The starting design is a 66-residue helical minibinder that lies against subunit 7 of the green plant cytochrome b-c1 complex. All structures and binding changes described here are computed, not measured.

Target sequence: MALSAFTRWLTDPSRNWFARQHCKTVSRRLKNYGLRYDDLYDPMYDLDIKEALARLPRGIVDARNQRLKRAMDLSMKHEYLSKDLQAKQTPFRSYLQDMLALVKKERAEREALGALPLYQRTIP

Starting binder: SEEDIEMAEFYLHKLQEAVINYGGELSPRQLRKLERAIEILKRAIDADSPAEAKRALAEVRRLLAQ

A model of the two together, with the target as the first chain:
């Protein structure tokens, strides 16, 4: 049911135009600040994201942190990344999704074996 | 065009999010369909070809409409 509605959103010819416009809008907003979509996942509110980031190579995490710092600086100055640098951005190039899927799969396997992680009860 | 590659990356991200968020609620058939769509998009993106991306988007839309 939910998958069917989701796939209609992606595949419907009339909604394909909307999906393309949404992609352009999100892409432009990310490029303005030199961000990738994966940069928006917040480890403060999701332990799976925190674990996934902890398991990624340091170089990838450092690059993420540098993009976030730059984006914050640009936002505070009410400025955008230069047009030349915006053109070089790859806003949807993923670095987190495969690791996040692995982390969630491992947690699901632990729960299927009857172990309930107690730390879930203390997440703020 | 270059927009086709970016659109393929966007679709890939959304499909990966769907597997992550709804994977436990999917039938094996539904999951195989999503994983196939993901593979098609990954291959096209690795080719870095707008023509390949456009073809992959059309194939994924057809596959998911079944």
């Amino acid at each position: 049911m939910a998958l069917s509605a989701f796939t209609r959103w992606l595949t419907d010819p009339s909604r394909n135009w909307f999906a393309r416009q949404h992609c352009k809008t999100v892409s432009r907003r990310l490029k303005n600040y030199g961000l990738r979509y994966d940069d928006l996942y917040d480890p403060m509110y999701d332990l799976d994201i925190k674990e996934a980031l902890a398991r990624l190579p340091r170089g990838i995490v450092d690059a993420r942190n540098q993009r976030l710092k730059r984006a914050m600086d640009l936002s505070m100055k009410h400025e955008y990344l230069s047009k030349d640098l915006q053109a070089k951005q790859t806003p949807f190039r993923s670095y987190l999704q495969d690791m996040l899927a692995l982390v969630k799969k491992e947690r699901a396997e632990r729960e299927a074996l009857g172990a309930l992680p107690l730390y879930q009860r203390t997440i703020p | 065009s270059e927009e086709d590659i970016e659109m393929a990356e966007f679709y890939l991200h959304k499909l990966q999010e769907a597997v992550i968020n709804y994977g436990g609620e999917l039938s094996p058939r539904q999951l195989r369909k999503l994983e196939r769509a993901i593979e098609i998009l990954k291959r096209a993106i690795d080719a870095d070809s707008p023509a390949e991306a456009k073809r992959a988007l059309a194939e994924v839309r057809r596959l998911l409409a079944q």

The binder's first helix supplies most of the interface. Its Glu3, Glu6 and Glu9 pair with the target's Lys24, Lys31 and Arg93, while its Met7, Phe10, Tyr11, Ala18 and Ile20 provide packing. The second helix reaches target Leu3 and Asp98, and the third rests on target Thr11.

Q: True or false: compared with the starting design, His13Gln changes predicted binding very little.

A: False; predicted binding improves. Binder His13, midway along the first helix, lies against target Tyr37, Tyr41 and Gln97 and hydrogen-bonds to Asp38 and Gln97. Glutamine gives up the Tyr41 contact and the Gln97 bond, while binder Glu17 gains a bond to target Tyr37 and binder Glu3 a salt bridge to target Arg20. A flexible amide may let the helix settle better than a ring does. This becomes the working design.

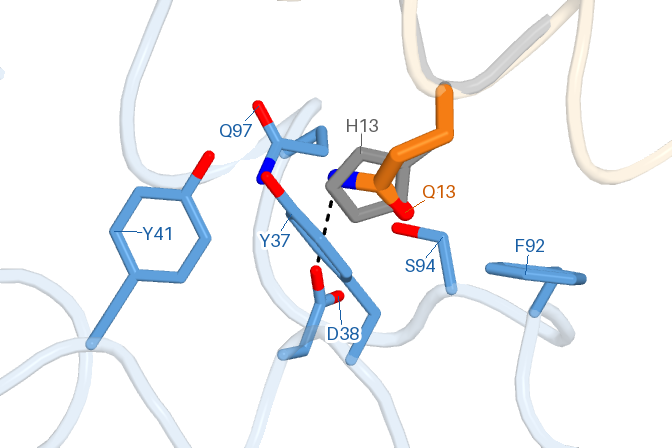
His13Gln is shown with the old side chain gray, the new one orange and target residues blue, including Tyr37, Asp38, Tyr41 and Gln97. These views use one predicted model apiece and draw its polar contacts as dashes; the text goes by what most predictions agree on, which may be fewer bonds.

Q: Is the Ala18Gly design expected to keep, gain or lose binding?

A: It is likely to lose a great deal, and no reliable bound arrangement emerges. The methyl group of binder Ala18 rests on target Phe6. Glycine removes that group and tends to loosen helices, either of which could account for the loss.

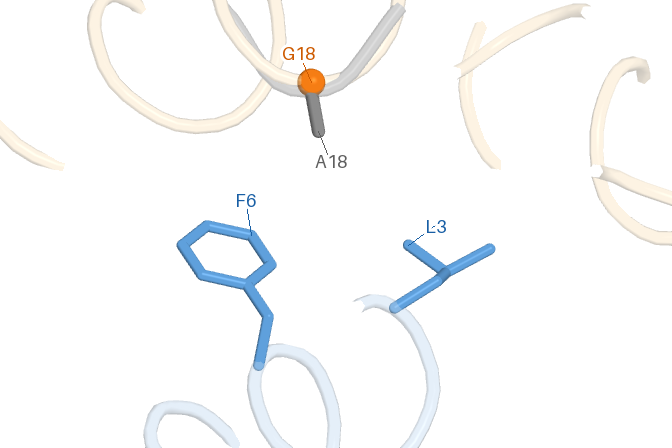
Ala18Gly is overlaid on the earlier pose beside target Leu3 and Phe6.

Q: How would Tyr11Trp change the interaction with the target?

A: It is predicted to weaken it. Binder Tyr11 both touches target Leu10 and hydrogen-bonds to its backbone. Tryptophan keeps the contact without the bond, suggesting that the tyrosine hydroxyl is useful here.

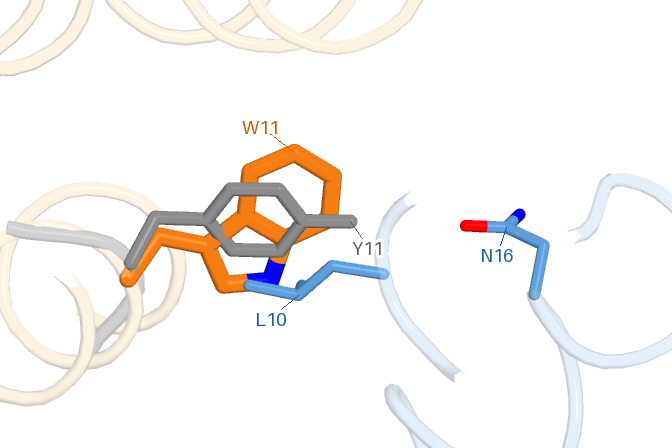
Tyr11Trp appears with target Leu10 and Asn16.

Q: What happens to binding if we go with Glu3Arg?

A: Predicted binding gets much weaker, and the binder's placement becomes uncertain. Near the start of the first helix, Glu3 forms salt bridges with target Arg20 and Lys24. Arginine probably turns that attraction into repulsion.

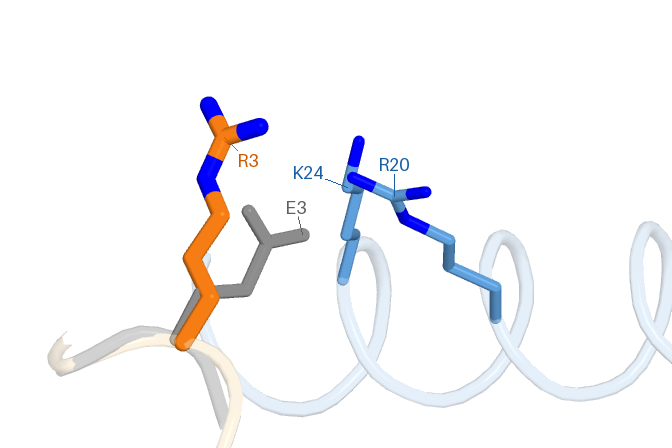
Glu3Arg is superimposed on the earlier pose near target Arg20 and Lys24.

Q: Does Glu9Lys give better predicted affinity than the working design has?

A: No, far poorer predicted affinity, with no dependable pose. Binder Glu9 lies along target Phe92 and Arg93, in a loop, and pairs with the arginine's charge. Lysine would bring a like charge to that spot, a plausible cause.

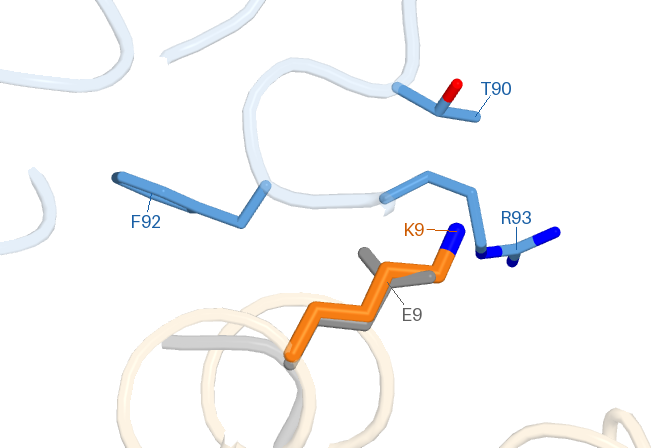
Glu9Lys is laid onto the earlier pose with target Thr90, Phe92 and Arg93.

Q: Is Glu9Gln expected to increase affinity for the target?

A: No; a large decrease is expected, and again the binder cannot be placed with confidence. Glutamine has nearly the shape of glutamate but no charge. Avoiding repulsion therefore seems insufficient: the salt bridge to target Arg93 itself appears to matter.

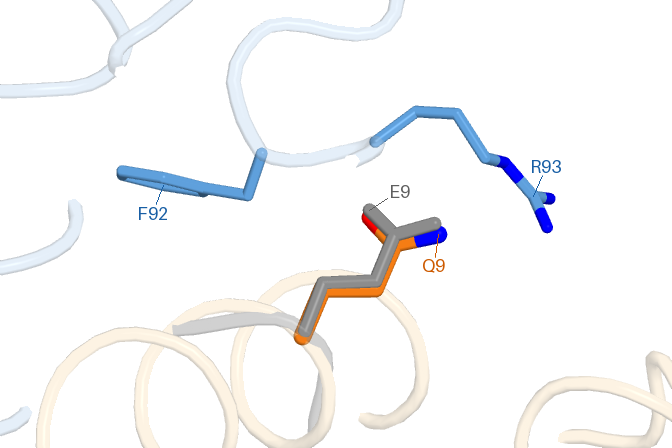
Glu9Gln is shown beside target Phe92 and Arg93.

Q: True or false: compared with the working design, Glu17Ile/Ala18Tyr changes predicted binding very little.

A: False; predicted binding improves. Late in the first helix, Tyr18 keeps alanine's contact with target Phe6, adds Leu3, and hydrogen-bonds to the backbone of Met1 and Leu3. Binder Ile17 only grazes target Tyr37 and Tyr41, to which glutamate had bonded.

Elsewhere, binder Lys14 and Leu15 gain packing against target Trp9 and Leu10, respectively, and binder Tyr22 bonds to the target's Met1 backbone. Binder Gln13 loses its hold on target Asp38 and Gln97. Fuller coverage of the target's N-terminus may outweigh these losses, though neither substitution can be credited alone. Both join the working design.

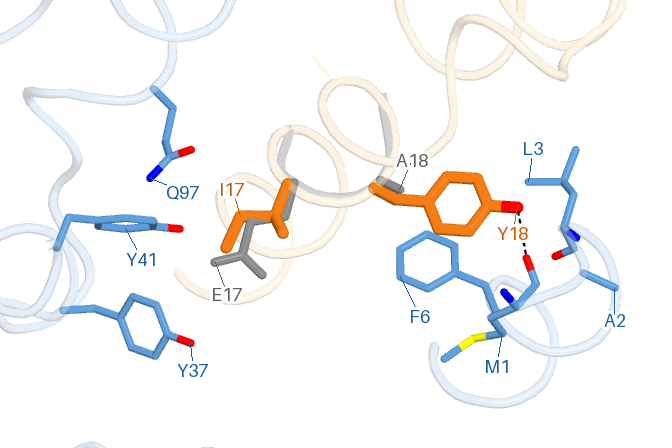
Glu17Ile/Ala18Tyr appears with target residues including Met1, Leu3, Phe6, Tyr37 and Tyr41.

Q: Should we expect Tyr11Ile/Lys14Ile to keep, gain or lose binding?

A: It is likely to lose binding heavily. Binder Ile11 lacks the backbone bond to target Leu10 and hardly reaches that residue. Binder Lys14 had stretched across target Phe6, Trp9 and Leu10, whereas isoleucine meets only Phe6. Binder Gln13 regains its bond to target Asp38, but other packing around target Trp9 and Leu10 disappears. Short, branched side chains seem to lack the reach for this patch, although their separate effects are unknown.

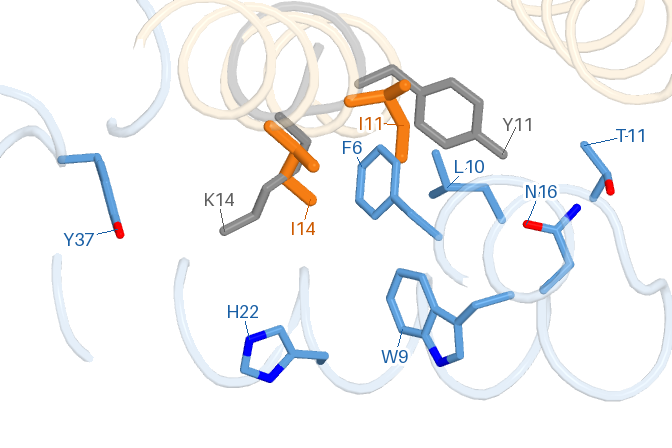
Tyr11Ile/Lys14Ile is drawn with target residues including Phe6, Trp9 and Leu10.

Q: How would Gln30Glu change the interaction with the target?

A: It is predicted to strengthen it. This second-helix position touches target Leu3 as either glutamine or glutamate, so the contacts do not explain the gain. Glu30 is carried into the working design.

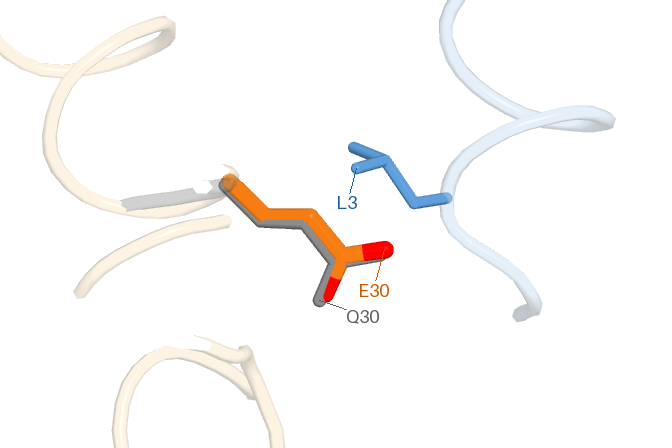
Gln30Glu is shown next to target Leu3.

Q: What happens to binding if we make Tyr11Trp in this working design?

A: Predicted binding gets weaker, as before. The larger ring now touches target Trp9, Leu10 and Ala19, but gives up Thr11 and the bond to the Leu10 backbone. Binder Arg61 picks up a bond to that backbone, while binder Leu26 leaves target Leu3. Broader packing apparently does not replace what tyrosine offers.

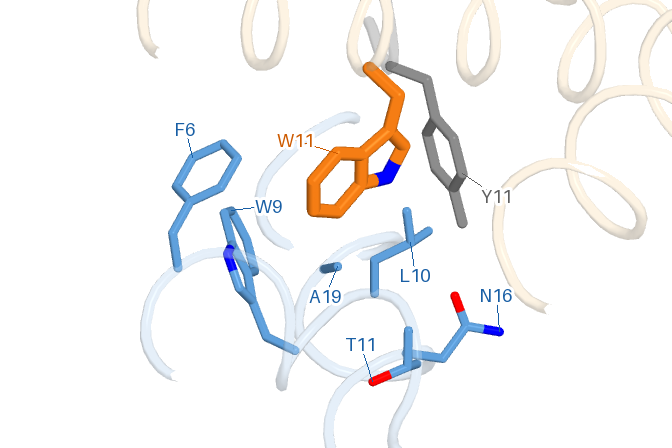
Tyr11Trp appears among target residues including Trp9, Leu10, Thr11 and Ala19.

Q: Does Glu30Leu give better predicted affinity than the working design has?

A: No, about equal predicted affinity. Leucine also rests on target Leu3, while binder Leu26 and Leu64 lose touch with target Leu3 and Thr7, respectively. A negative charge thus seems unnecessary at position 30. The working design keeps glutamate.

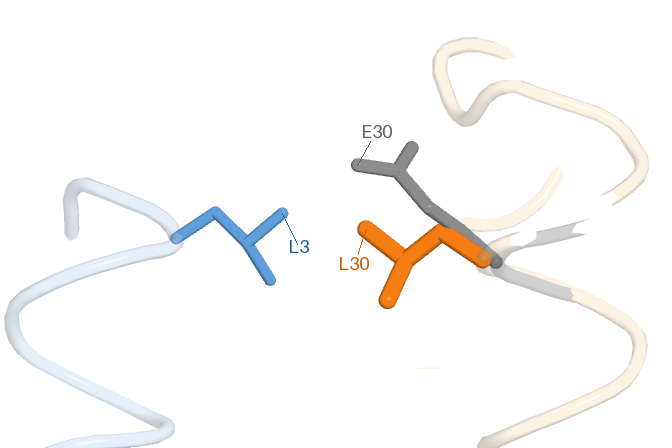
Glu30Leu is drawn beside target Leu3.

Q: Is Asn21Gln expected to increase affinity for the target?

A: No; essentially no change is expected. Neither amide makes a lasting target contact from this spot near the end of the first helix, so the extra length probably has nothing to act on. Asn21 stays.

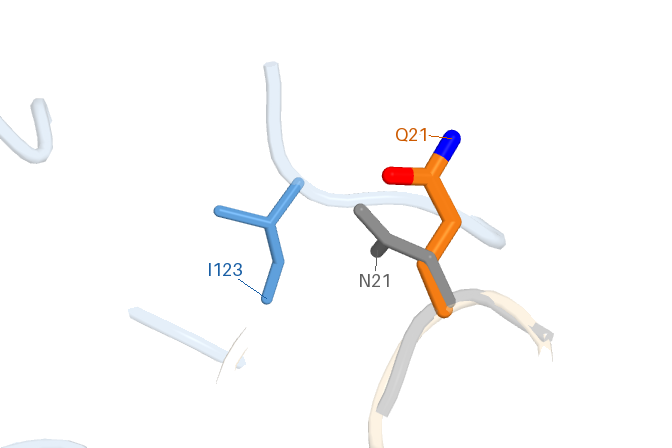
Asn21Gln is shown with target Ile123.

Q: True or false: compared with the working design, Lys42Tyr changes predicted binding very little.

A: False; predicted binding deteriorates sharply. From the second helix, Lys42 forms a salt bridge with target Asp98. Tyrosine still hydrogen-bonds to that aspartate, but a neutral hydroxyl appears to be a poor replacement for a positive charge.

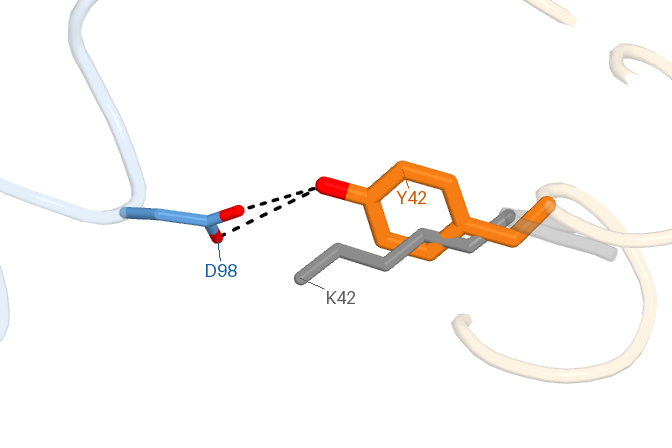
Lys42Tyr appears beside target Asp98.

Q: Is the Glu9Asp/Ile20Glu design expected to keep, gain or lose binding?

A: It is likely to lose a great deal. The shorter Asp9 no longer holds target Phe92 and Arg93. Binder Ile20 had nestled against target Gln97, Leu100, Ala101 and Lys104, where glutamate finds no stable contact. The binder also shifts, and its Glu6 loses the salt bridge to target Lys31. Lost reach, lost hydrophobic packing or both could be responsible.

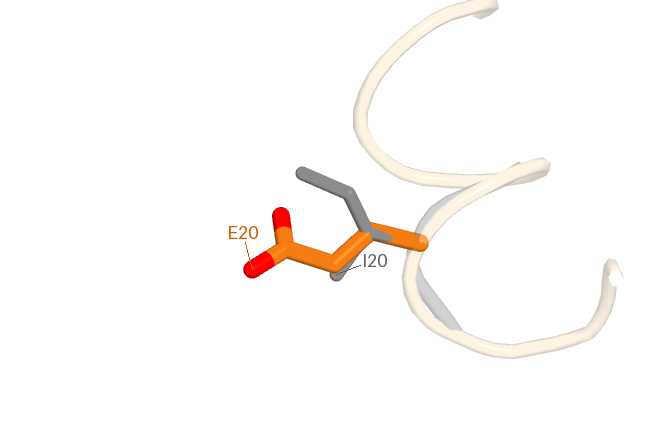
Ile20Glu is shown with the old binder laid onto the new pose and no target residue near enough to draw.

Q: How would Gln13Phe change the interaction with the target?

A: It is predicted to weaken it. Phenylalanine keeps the contact with target Tyr37 and adds Gln97, but binder Phe10 loses target His22. Together with the earlier histidine result, this suggests that a rigid ring fits position 13 less well than glutamine.

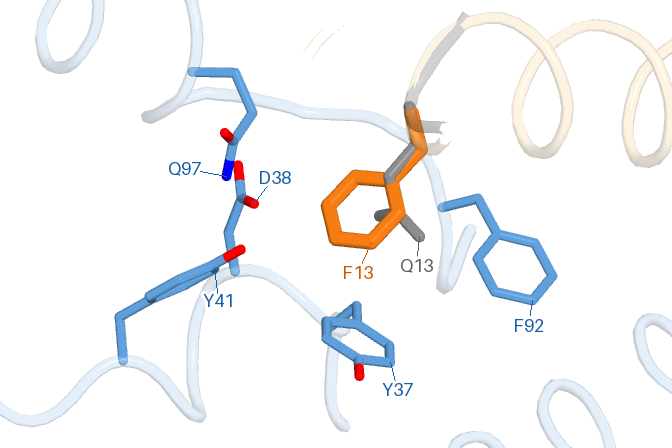
Gln13Phe is drawn with target Tyr37, Asp38, Tyr41, Phe92 and Gln97.

Q: What happens to binding if we go with Glu6Tyr?

A: Predicted binding gets much weaker. Binder Glu6 hydrogen-bonds to target Ser27, pairs with Lys31 and leans on Phe92. Tyrosine offers only packing, against target Cys23, Tyr37 and Phe92, which apparently cannot make up for the carboxylate's polar bonds.

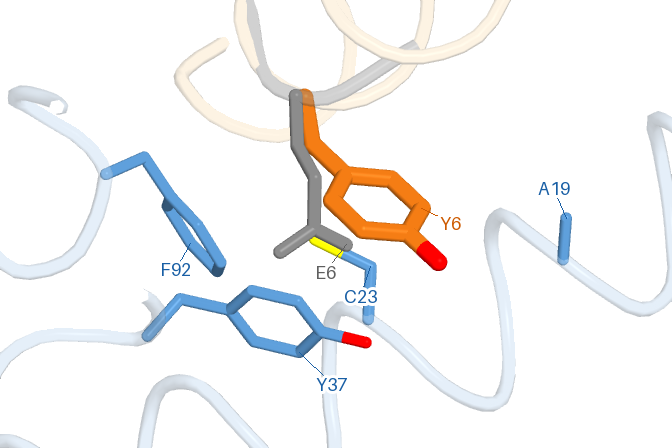
Glu6Tyr appears with target Ala19, Cys23, Tyr37 and Phe92, the old binder overlaid on the new pose.

Q: Does Tyr18Val/Tyr22Met give better predicted affinity than the working design has?

A: No, far poorer predicted affinity. Binder Val18 retains target Phe6 but loses the Leu3 packing and the backbone bonds to Met1 and Leu3. Binder Tyr22 was only brushing target Met1, and methionine in its place makes no lasting contact. The lost contacts point toward position 18, but the paired change cannot establish that.

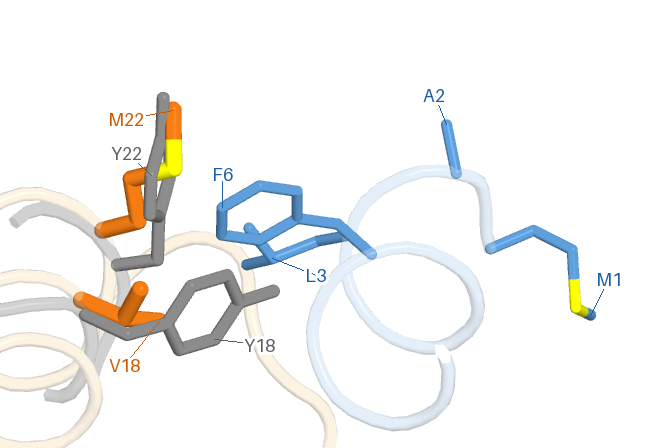
Tyr18Val/Tyr22Met is shown with target Met1, Ala2, Leu3 and Phe6.

Q: Is Glu6Asp expected to increase affinity for the target?

A: No; a large decrease is expected. Aspartate preserves the salt bridge with target Lys31 but loses Ser27 and Phe92. Considered alongside Glu6Tyr, this suggests that the position needs glutamate's length as well as its charge.

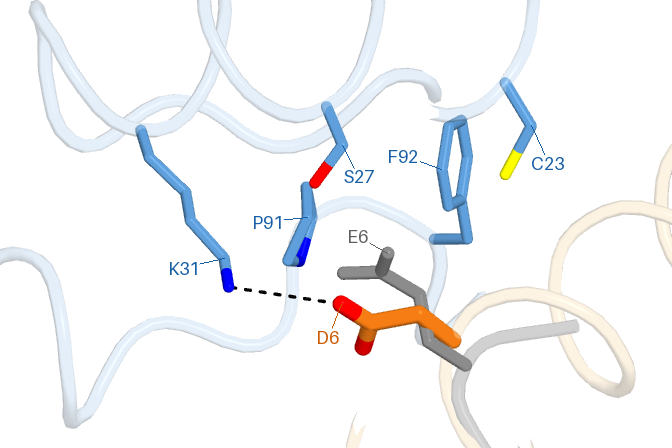
Glu6Asp appears with target residues including Ser27, Lys31 and Phe92.

Q: True or false: compared with the working design, Glu9Leu/Gln13Ile changes predicted binding very little.

A: False; predicted binding deteriorates greatly. Binder Leu9 still meets target Phe92 but loses Arg93, and binder Ile13 drops the contact with target Tyr37. The missing salt bridge fits the other results at position 9, although Ile13 may contribute too.

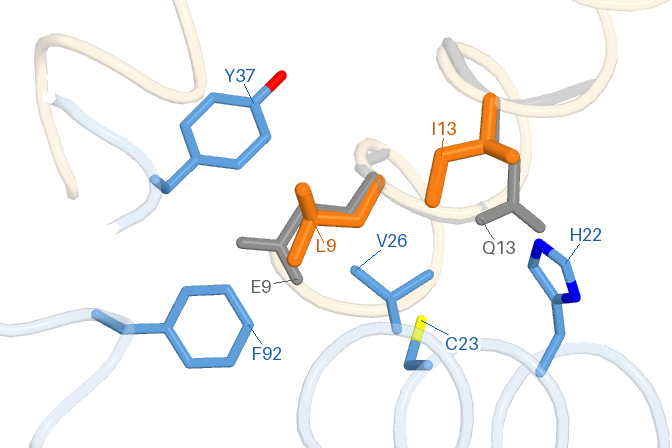
Glu9Leu/Gln13Ile is drawn with target residues including Tyr37 and Phe92, the old binder laid onto the new pose.

The best design overall carries His13Gln/Glu17Ile/Ala18Tyr/Gln30Glu. Its interface is confidently modelled, and it is predicted to bind far better than the starting design.

Final binder: SEEDIEMAEFYLQKLQIYVINYGGELSPRELRKLERAIEILKRAIDADSPAEAKRALAEVRRLLAQ

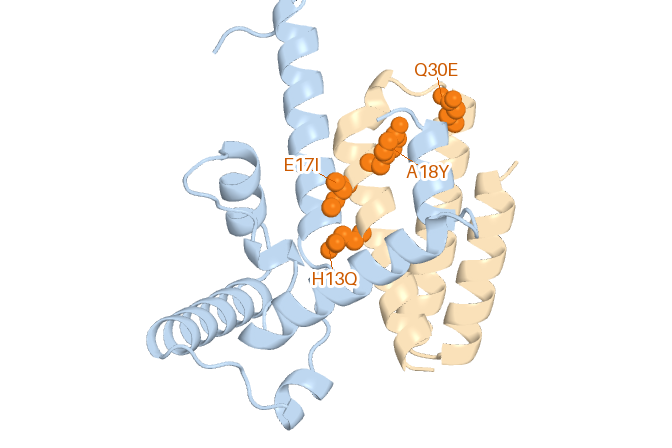
The final complex shows the target in pale blue, the binder in pale orange and the side chains that differ from the start as orange spheres.

For this target, the predictions favor a first helix with precisely placed charges. Binder positions 6 and 9 do best as glutamate, reaching target Ser27 and Lys31 from the former and Arg93 from the latter. On the second helix, lysine at 42 suits target Asp98. Glutamate is also preferred to arginine at binder position 3, although it is not among the final interface contacts.

Around the target's N-terminal region, the predictions favor tyrosines at binder positions 11 and 18, which combine packing with hydrogen bonds to the target backbone. Flexible glutamine is preferred at 13. The support for binder Tyr18, like that for the long Lys14 and the hydrophobic Ile17 and Ile20, comes from paired substitutions. Binder Met7 and Phe10 pack into the interface but remain untested, while position 30 accepts glutamate or leucine and position 21 either amide.

The predictions argue against removing or reversing the paired charges, shortening Glu6, or placing tryptophan at 11, a ring at 13 or glycine at 18 in the binder. In these designs, added bulk does not appear to compensate for a lost salt bridge or backbone hydrogen bond.